# Side-chain substitutions in a minibinder against an OmpH family protein

The starting design was an 88-residue minibinder with four helices, modelled against an OmpH family outer membrane protein from Bacteroidota.

Target sequence: MKYYNEKIILSLIIIASSAVAFSQTNTEDVDMIQAAFGKEKKALMSEYVKLDADKKDAFWNLYDQYETERKELGKKRIALINKYAENYTSMDDAKTTELIKEMSKISSDYEKLMSSYFAKLSKAAGAKPAAQFYQMEAYLLSVIRVEIMNNIPFIGELDY

Starting binder sequence: MSELFKIILAFSGESPEEIEKKEKEVKDAKKDFLEKVRELADSDDDDSSSSSGGFSFGKAFNIMRDFLLNNGLLNEKQARSFIFAIIY

Predicted complex (target, then binder):
């Protein structure tokens, strides 16, 4: 019993050390790019949302929390796009089913996130500013989804 | 290969070996690009100076698009899809 546990522990330490090194090297560029775009997005959003002065701090604090969670969903979608690209020529029924399930889950999570923050923003700043956030965000998500898909082939589209 | 270039690979249709080679070839351009992006992220100024007001998000979109196009990393359609995927 003791011999098996020690080998397993040593293997896990080696794997974890490697993963940490790669993660640190790879993430800083994407995070910086997202921060620059997030700043521009917040400026755009602030042009559309009409807020009383005493509500601005609460609203924008919740908005920043929303943006942190939205960026995590975006990273999951990028990971799925990479997985699809890597497996495109070897898609069987199981991989195709898994892809659609993951795509559907990500889509659902975006909707749940927007609805959750509409409720939070509505409580903090009123239904109209929260609706302006929701409608603008839903519009942006729809346009951005179309722009992403313009360059991603459908399953089977490149078959000959 | 960096996370940024792994994502470029997914939109490029190129091999991983070709994208790794391109990343090495554009090392200085990549550094300059990231410095410009960092300056935007740290700026206190209003960055929405675009006259068109489209979905480009102004300066940051154009800096990314120029980096991708001028270094032959992606074409216009690929670059647009990539930029929207990374920002959202």
């Amino acid at each position: 019993m003791k011999y098996y546990n020690e080998k397993i522990i040593l293997s896990l330490i080696i794997i974890a050390s490697s993963a940490v090194a790669f993660s640190q090297t790879n993430t800083e560029d994407v995070d910086m790019i997202q921060a620059a775009f997030g700043k521009e997005k917040k400026a755009l959003m602030s042009e559309y949302v009409k807020l009383d002065a005493d509500k601005k701090d609460a609203f924008w604090n919740l908005y920043d929390q929303y943006e942190t969670e939205r960026k995590e969903l975006g990273k999951k979608r990028i990971a799925l796009i990479n997985k699809y690209a890597e497996n495109y020529t070897s898609m069987d029924d199981a991989k195709t089913t898994e892809l659609i399930k993951e795509m559907s889950k990500i889509s659902s999570d975006y909707e749940k996130l927007m609805s959750s923050y509409f409720a939070k923003l509505s409580k903090a700043a009123g239904a109209k500013p929260a609706a302006q956030f929701y409608q603008m965000e839903a519009y942006l998500l729809s346009v951005i989804r179309v722009e992403i898909m313009n360059n991603i082939p459908f399953i089977g589209e490149l078959d000959y | 290969m960096s996370e940024l270039f792994k994502i470029i690979l997914a939109f490029s249709g190129e091999s991983p070996e070709e994208i790794e080679k391109k990343e090495k070839e554009v090392k200085d351009a990549k550094k300059d690009f990231l410095e410009k992006v960092r300056e935007l992220a740290d700026s206190d100024d209003d960055d929405s100076s675009s006259s068109s007001g489209g979905f480009s998000f102004g300066k940051a979109f154009n800096i990314m698009r120029d980096f991708l196009l001028n270094n032959g990393l992606l074409n216009e359609k690929q670059a647009r899809s990539f930029i929207f995927a990374i920002i959202y």

Binder helix 1 lay against target Val30, Ile33, Ile78, Ile81 and Asn82, while helix 2 ran along target Asp29 to Lys39. The following loop and helix 3 covered target Phe37 and Glu40. Helix 4 reached target Ile144 to Asn151, and the binder's terminal Tyr88 sat among target Lys41, Arg70, Glu137 and nearby hydrophobic residues.

All structures and binding effects described here were computed, and none was measured experimentally. Each variant was made from the running best and compared with it.

## p.Ala60Thr

Binder Ala60, in helix 3, packed against target Phe37 and hydrogen-bonded to target Glu40 through its backbone. With threonine here, predicted binding was stronger, and the variant became the running best. Thr60 kept both interactions and added a side-chain hydrogen bond to Glu40. Its hydroxyl probably suited the carboxylate enough to offset contacts lost in and near the preceding loop.

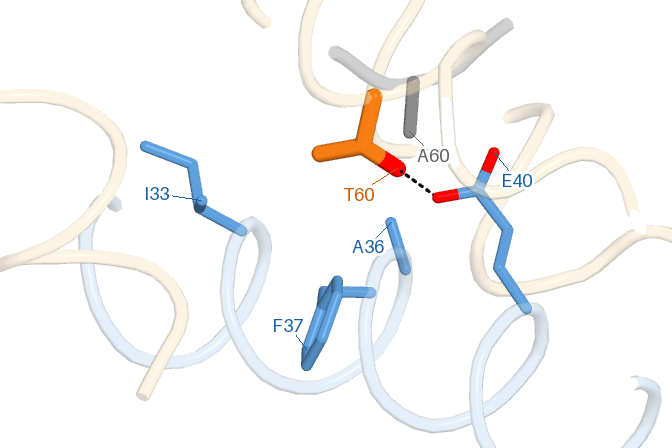
The p.Ala60Thr site, with the old side chain in gray, the new one in orange, and target Ile33, Ala36, Phe37 and Glu40 in blue. In every panel, a dashed line is a polar contact in that particular model; a bond that most other predictions lack is treated as absent in the text.

## p.Glu3His and p.Asp44Trp

Binder Glu3, in helix 1, rested on target Asn26, and loop residue Asp44 only grazed target Lys39. The pair weakened predicted binding and was not retained. His3 met target Asn82, and Trp44 lay against target Lys39 and Ala43. The binder shifted, losing contacts from Val37 to target Met32 and from Ser43 to target Lys39. Those losses may have outweighed the gains, but neither substitution was tested alone.

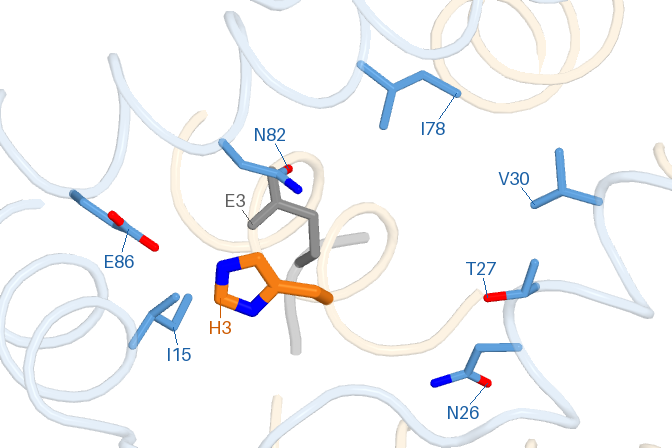
The p.Glu3His site, with target residues including Asn26, Val30 and Asn82.

## p.Asp42Tyr and p.Arg80Ile

Binder Asp42, in helix 2, had marginal contact with target Lys39. Arg80, in helix 4, packed against target Glu147 and formed a salt bridge with it. Predicted binding was essentially unchanged, so the running best stood. Tyr42 reached target Met32, while Ile80 still leaned on Glu147 without the charge pairing. Either the salt bridge contributed little or the new aromatic contact compensated for it.

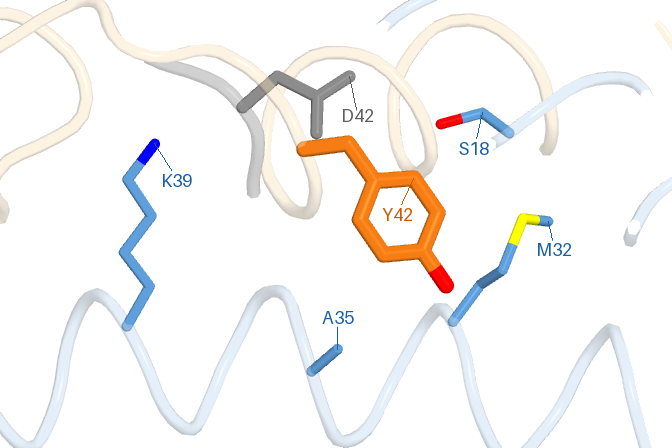
The p.Asp42Tyr site, with target Ser18, Met32, Ala35 and Lys39.

## p.Tyr88Asn

Binder Tyr88 contacted target Phe37, Lys41, Arg70, Leu140 and Ile144. Its side chain hydrogen-bonded to target Lys41 and Glu137, and its backbone to target Arg70 and Tyr110. Asparagine gave weaker predicted binding and was set aside. In a shifted pose, Asn88 lay against target Gly74 and Ile148 and hydrogen-bonded to Arg70, Arg77 and Tyr110. The short amide apparently could not replace a ring that both covered hydrophobic surface and carried a hydroxyl to distant polar partners.

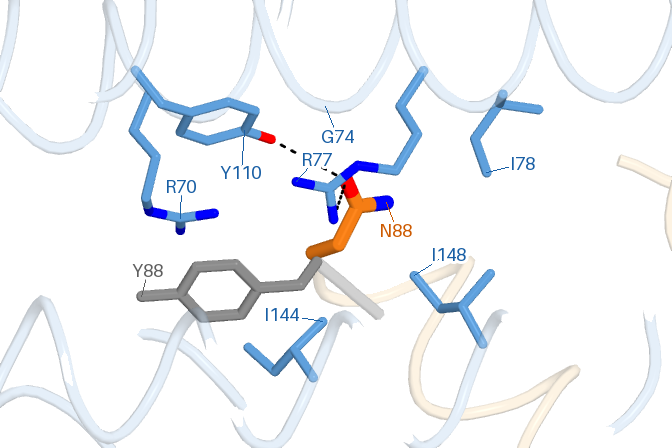
The p.Tyr88Asn site, with target residues including Arg70, Gly74, Arg77, Tyr110 and Ile148.

## p.Ala10Glu

Binder Ala10, in helix 1, lightly brushed target Ile81, Asn82 and Ala85. Predicted binding was far weaker with glutamate, and the variant was discarded. No reliable pose emerged, so new contacts could not be assigned. A longer, charged side chain may have been hard to accommodate against this uncharged patch.

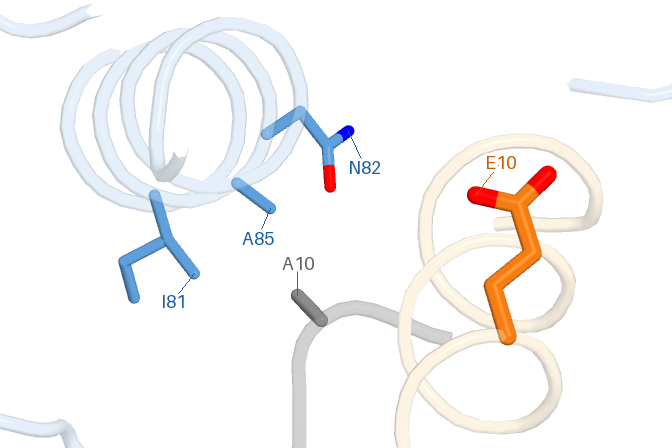
The p.Ala10Glu variant laid onto the earlier design's pose, with target Ile81, Asn82 and Ala85.

## p.Arg80Glu and p.Ile86Gln

Both positions lay in binder helix 4. Arg80 paired with target Glu147, while Ile86 packed against target Val30 and Ile33 and made a backbone hydrogen bond to target Gln34. Together the substitutions left predicted binding much weaker, and neither was kept. The binder could not be placed with confidence. Repulsion from Glu147 and a polar amide facing hydrophobic residues were both plausible causes.

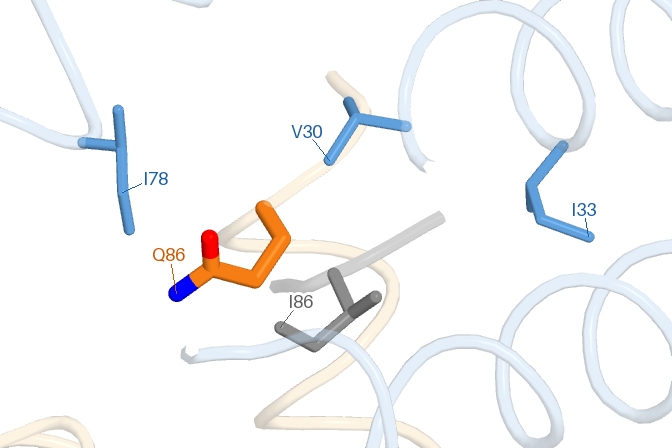
The p.Ile86Gln site, with target Val30, Ile33 and Ile78.

## p.Leu34Lys and p.Arg80Leu

Binder Leu34, in helix 2, lay against target Asp29, and Arg80 held its salt bridge to target Glu147. This variant was predicted to bind more weakly and did not advance. Lys34 touched target Met32 and formed a salt bridge with Asp29, but binder Lys30 lost its own bridge to that residue. Leu80 scarcely reached Glu147. The lysine thus seemed to exchange one charge pair for another, leaving little to offset the reduced contact at position 80.

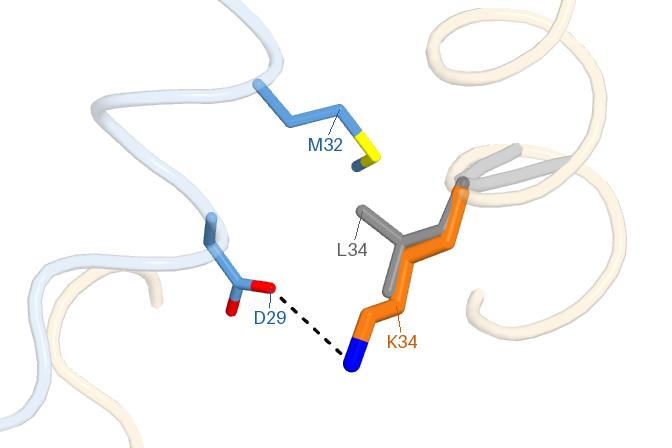
The p.Leu34Lys site, with the old binder laid onto the new pose beside target Asp29 and Met32.

## p.Phe55Gln

Binder Phe55, in the loop before helix 3, rested on target Glu40 and Ala43. Glutamine made no appreciable difference to predicted binding, and the running best remained in place. Gln55 had no persistent target contact, while binder Phe57 picked up contact with Glu40. The ring at position 55 therefore appeared dispensable in this design, perhaps because its neighbour could cover for it.

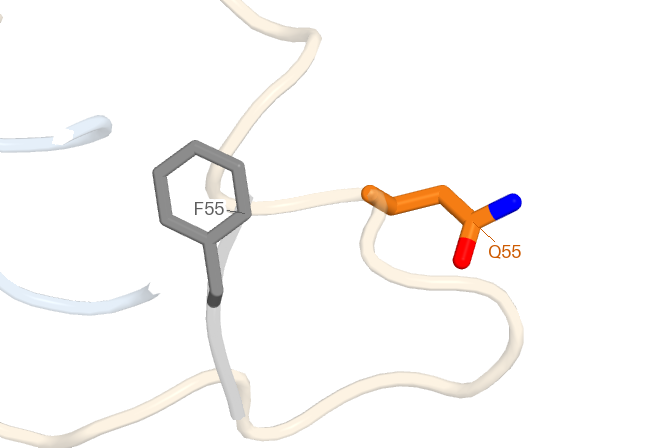
The p.Phe55Gln site, with the old binder laid onto the new pose and no target residue close enough to draw.

## p.Phe55Val

The same binder phenylalanine, lying against target Glu40 and Ala43, was next replaced by valine. Predicted binding weakened, and the substitution was dropped. Val55 made no lasting target contact, and the binder shifted, with helix 1 gaining contacts to target Ile15, Asn82 and Ala85. Since glutamine had been tolerated, loss of the ring alone did not explain the result. Valine's branching near the backbone may have restricted the loop.

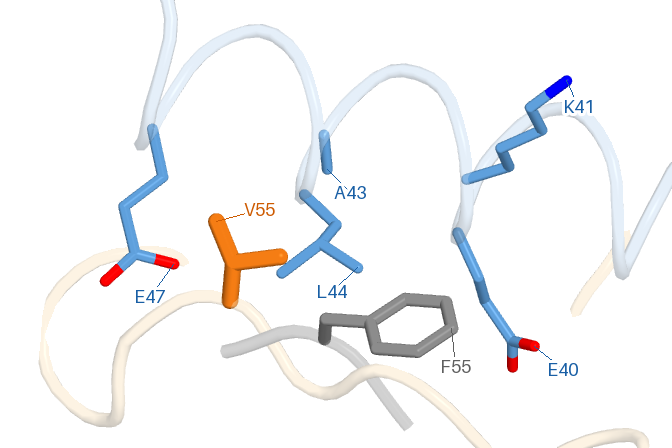
The p.Phe55Val site, with target Glu40, Lys41, Ala43, Leu44 and Glu47.

## p.Lys59Gln and p.Ser81Gln

Binder Lys59, in helix 3, made a backbone hydrogen bond to target Glu40. Ser81, in helix 4, hydrogen-bonded to the backbone of target Glu147 and touched target Asn151. Weaker predicted binding kept this pair from advancing. Gln59 preserved the backbone bond, whereas Gln81 retained only the Asn151 contact. Glutamine may have been too long to reproduce serine's close-range bond, although removing a positive charge near Glu40 could also have mattered.

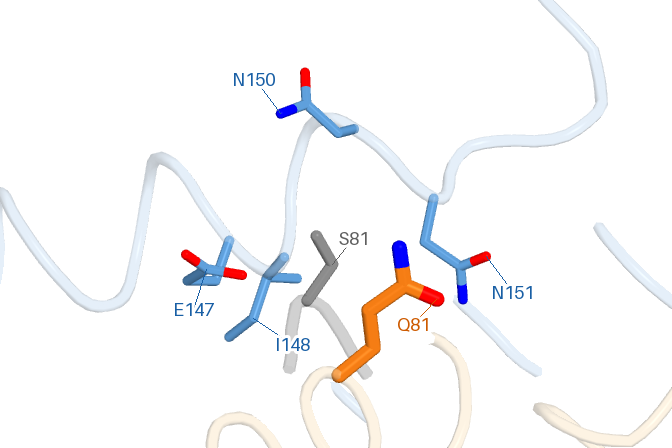
The p.Ser81Gln site, with target Glu147, Ile148, Asn150 and Asn151.

## p.Ser56Leu and p.Ile87Met

Binder loop residue Ser56 made only glancing contact with target Glu40, and Ile87, in helix 4, packed against target Phe37. Predicted binding became far stronger, making this variant the running best, with Thr60 retained. Leu56 settled against target Leu140 and Ile144, and Met87 spanned target Phe37 and Ile144. Binder Phe55 also gained contact with Phe37, although Tyr88 lost it and Lys59 lost its bond to target Glu40. Fuller burial of this hydrophobic patch was the likely benefit, but the share due to each substitution was unknown.

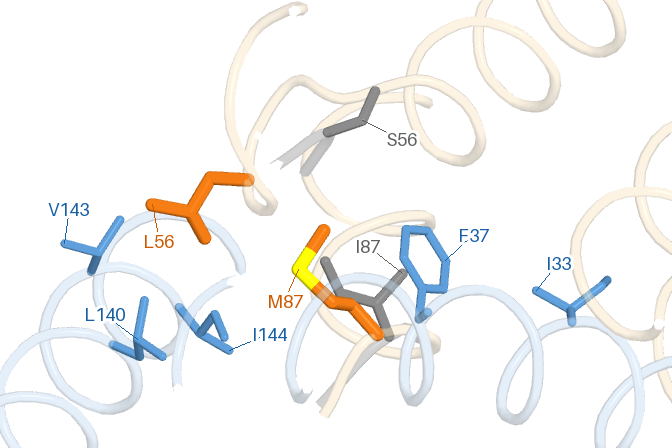
The p.Ser56Leu and p.Ile87Met sites, with target Ile33, Phe37, Leu140, Val143 and Ile144.

## p.Pro16Glu

Binder Pro16, in helix 2, had no regular contact with the target. The glutamate variant showed weaker predicted binding and was not carried forward. Glu16 also stayed clear of the target, and binder Glu3 and Lys59 gained contacts elsewhere, so the contacts did not explain the decline.

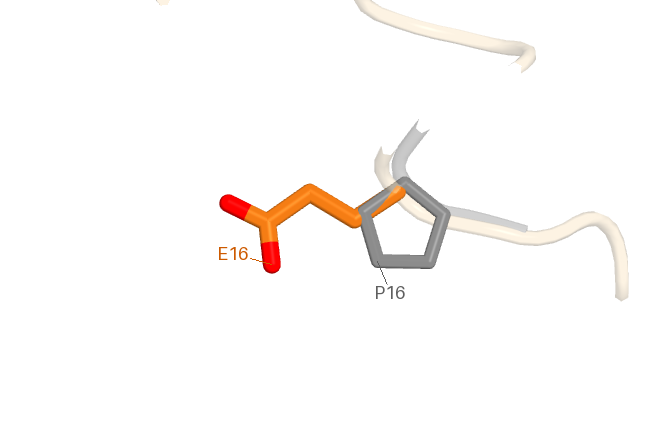
The p.Pro16Glu site, with no target residue near enough to draw.

## p.Leu4Arg and p.Tyr88Glu

Binder Leu4, in helix 1, packed against target Val30 and Ile33. Tyr88 hydrogen-bonded to target Lys41 and Glu137 and lay against target Leu140, Leu141 and Ile144. The combination greatly weakened predicted binding and was rejected. Arg4 held no stable target contact, and the binder shifted. Glu88 moved beside target Gly74, Ile78 and Ile148 and formed a salt bridge with target Arg77. As with asparagine, new polar bonds apparently could not replace the tyrosine, and losing Leu4's packing may have added to the cost.

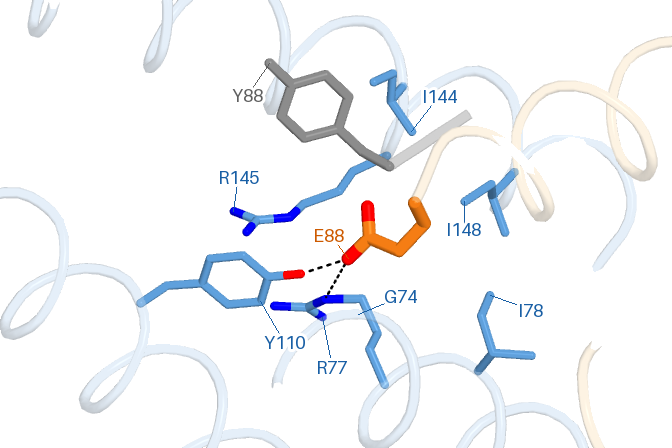
The p.Tyr88Glu site, with target residues including Gly74, Arg77, Ile78, Tyr110 and Ile148.

## p.Ile7Val

Binder Ile7, in helix 1, packed against target Ile78. Valine, just one carbon smaller, gave far weaker predicted binding and was not adopted. Val7 only skimmed target Ile78 and Asn82. Binder Leu4 lost contact with target Val30, Ala10 with target Asn82, and Lys77 lost its hydrogen bond to the backbone of target Asn150. Isoleucine's extra reach probably helped seat the whole helix.

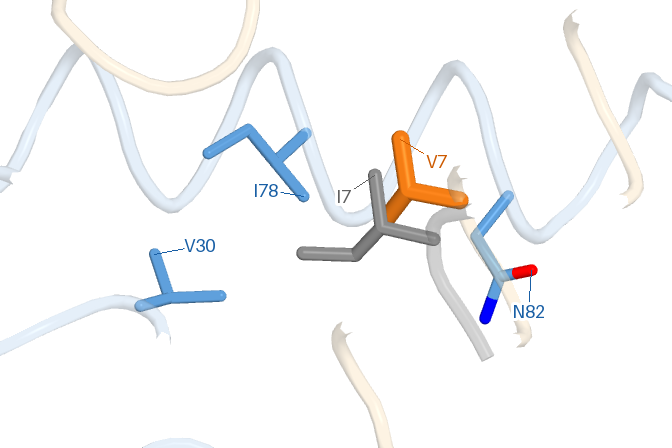
The p.Ile7Val site, with target Val30, Ile78 and Asn82.

## p.Met64Arg and p.Ile86Met

Binder Met64, in helix 3, covered target Ile33 and Phe37. Ile86, in helix 4, also touched Ile33 and bonded through its backbone to target Gln34. Predicted binding was much weaker, and the running best was kept. No dependable pose was obtained. Burying arginine's charge against hydrophobic residues was a plausible cause, though the altered shape at position 86 could not be excluded.

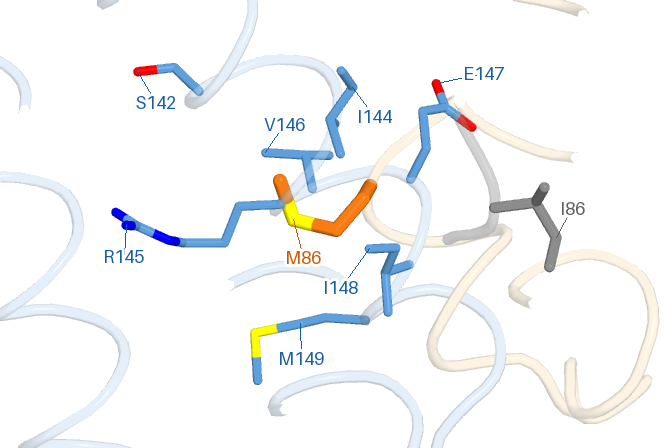
The p.Ile86Met site in the variant laid onto the earlier design's pose, with target Ser142 and Ile144 to Met149.

## p.Arg38Asn and p.Arg80Met

Binder Arg38, in helix 2, lay against target Met32, and Arg80 was salt-bridged to target Glu147. Far weaker predicted binding followed, and the pair was discarded. Both new residues still touched the same partners, but the salt bridge was gone. The pose shifted, separating binder Leu4 from target Val30 and Ile33, and binder Ile7 from target Ile78. Because the bridge had earlier been lost without a net penalty, the displacement of helix 1 seemed the better explanation, though its cause was unclear.

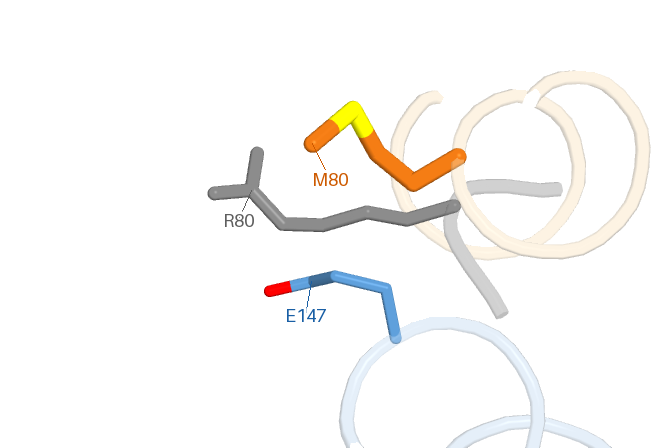
The p.Arg80Met site, with target Glu147.

## The resulting design

The best design overall carried p.Ser56Leu, p.Ala60Thr and p.Ile87Met. Its interface was modelled with confidence, and its predicted binding was far stronger than that of the starting design.

Final binder sequence: MSELFKIILAFSGESPEEIEKKEKEVKDAKKDFLEKVRELADSDDDDSSSSSGGFLFGKTFNIMRDFLLNNGLLNEKQARSFIFAIMY

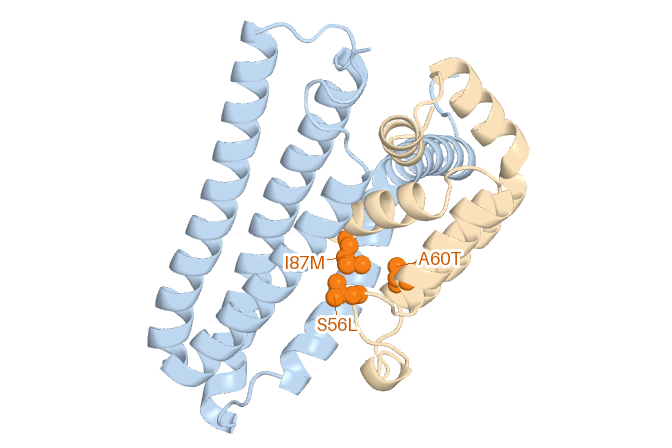
The whole final complex, with the target in pale blue, the binder in pale orange, and side chains that differ from the start as orange spheres.

## What the predictions favored

The predictions favored hydrophobic coverage of target Phe37, Leu140 and Ile144, supplied jointly by binder Leu56 and Met87. Beside this patch they favored threonine at binder position 60, bonding to target Glu40, and tyrosine at position 88, combining ring packing with hydrogen bonds to target Lys41 and Glu137. In binder helix 1, position 7 called for isoleucine's reach toward target Ile78, and position 10 suited a small, uncharged residue.

Evidence from paired substitutions was less direct. It supported keeping binder Leu4, Met64 and Ile86 against the hydrophobic surface around target Ile33, and Ser81 near the backbone of target Glu147. Arginine remained the cautious choice at binder position 80, although its salt bridge was not shown to be essential.

The modelled outcomes argued against charges facing hydrophobic patches, shorter side chains at binder positions 7 and 88, valine at position 55 and glutamate in place of Pro16. New salt bridges brought no predicted gain in variants that also gave up established interactions.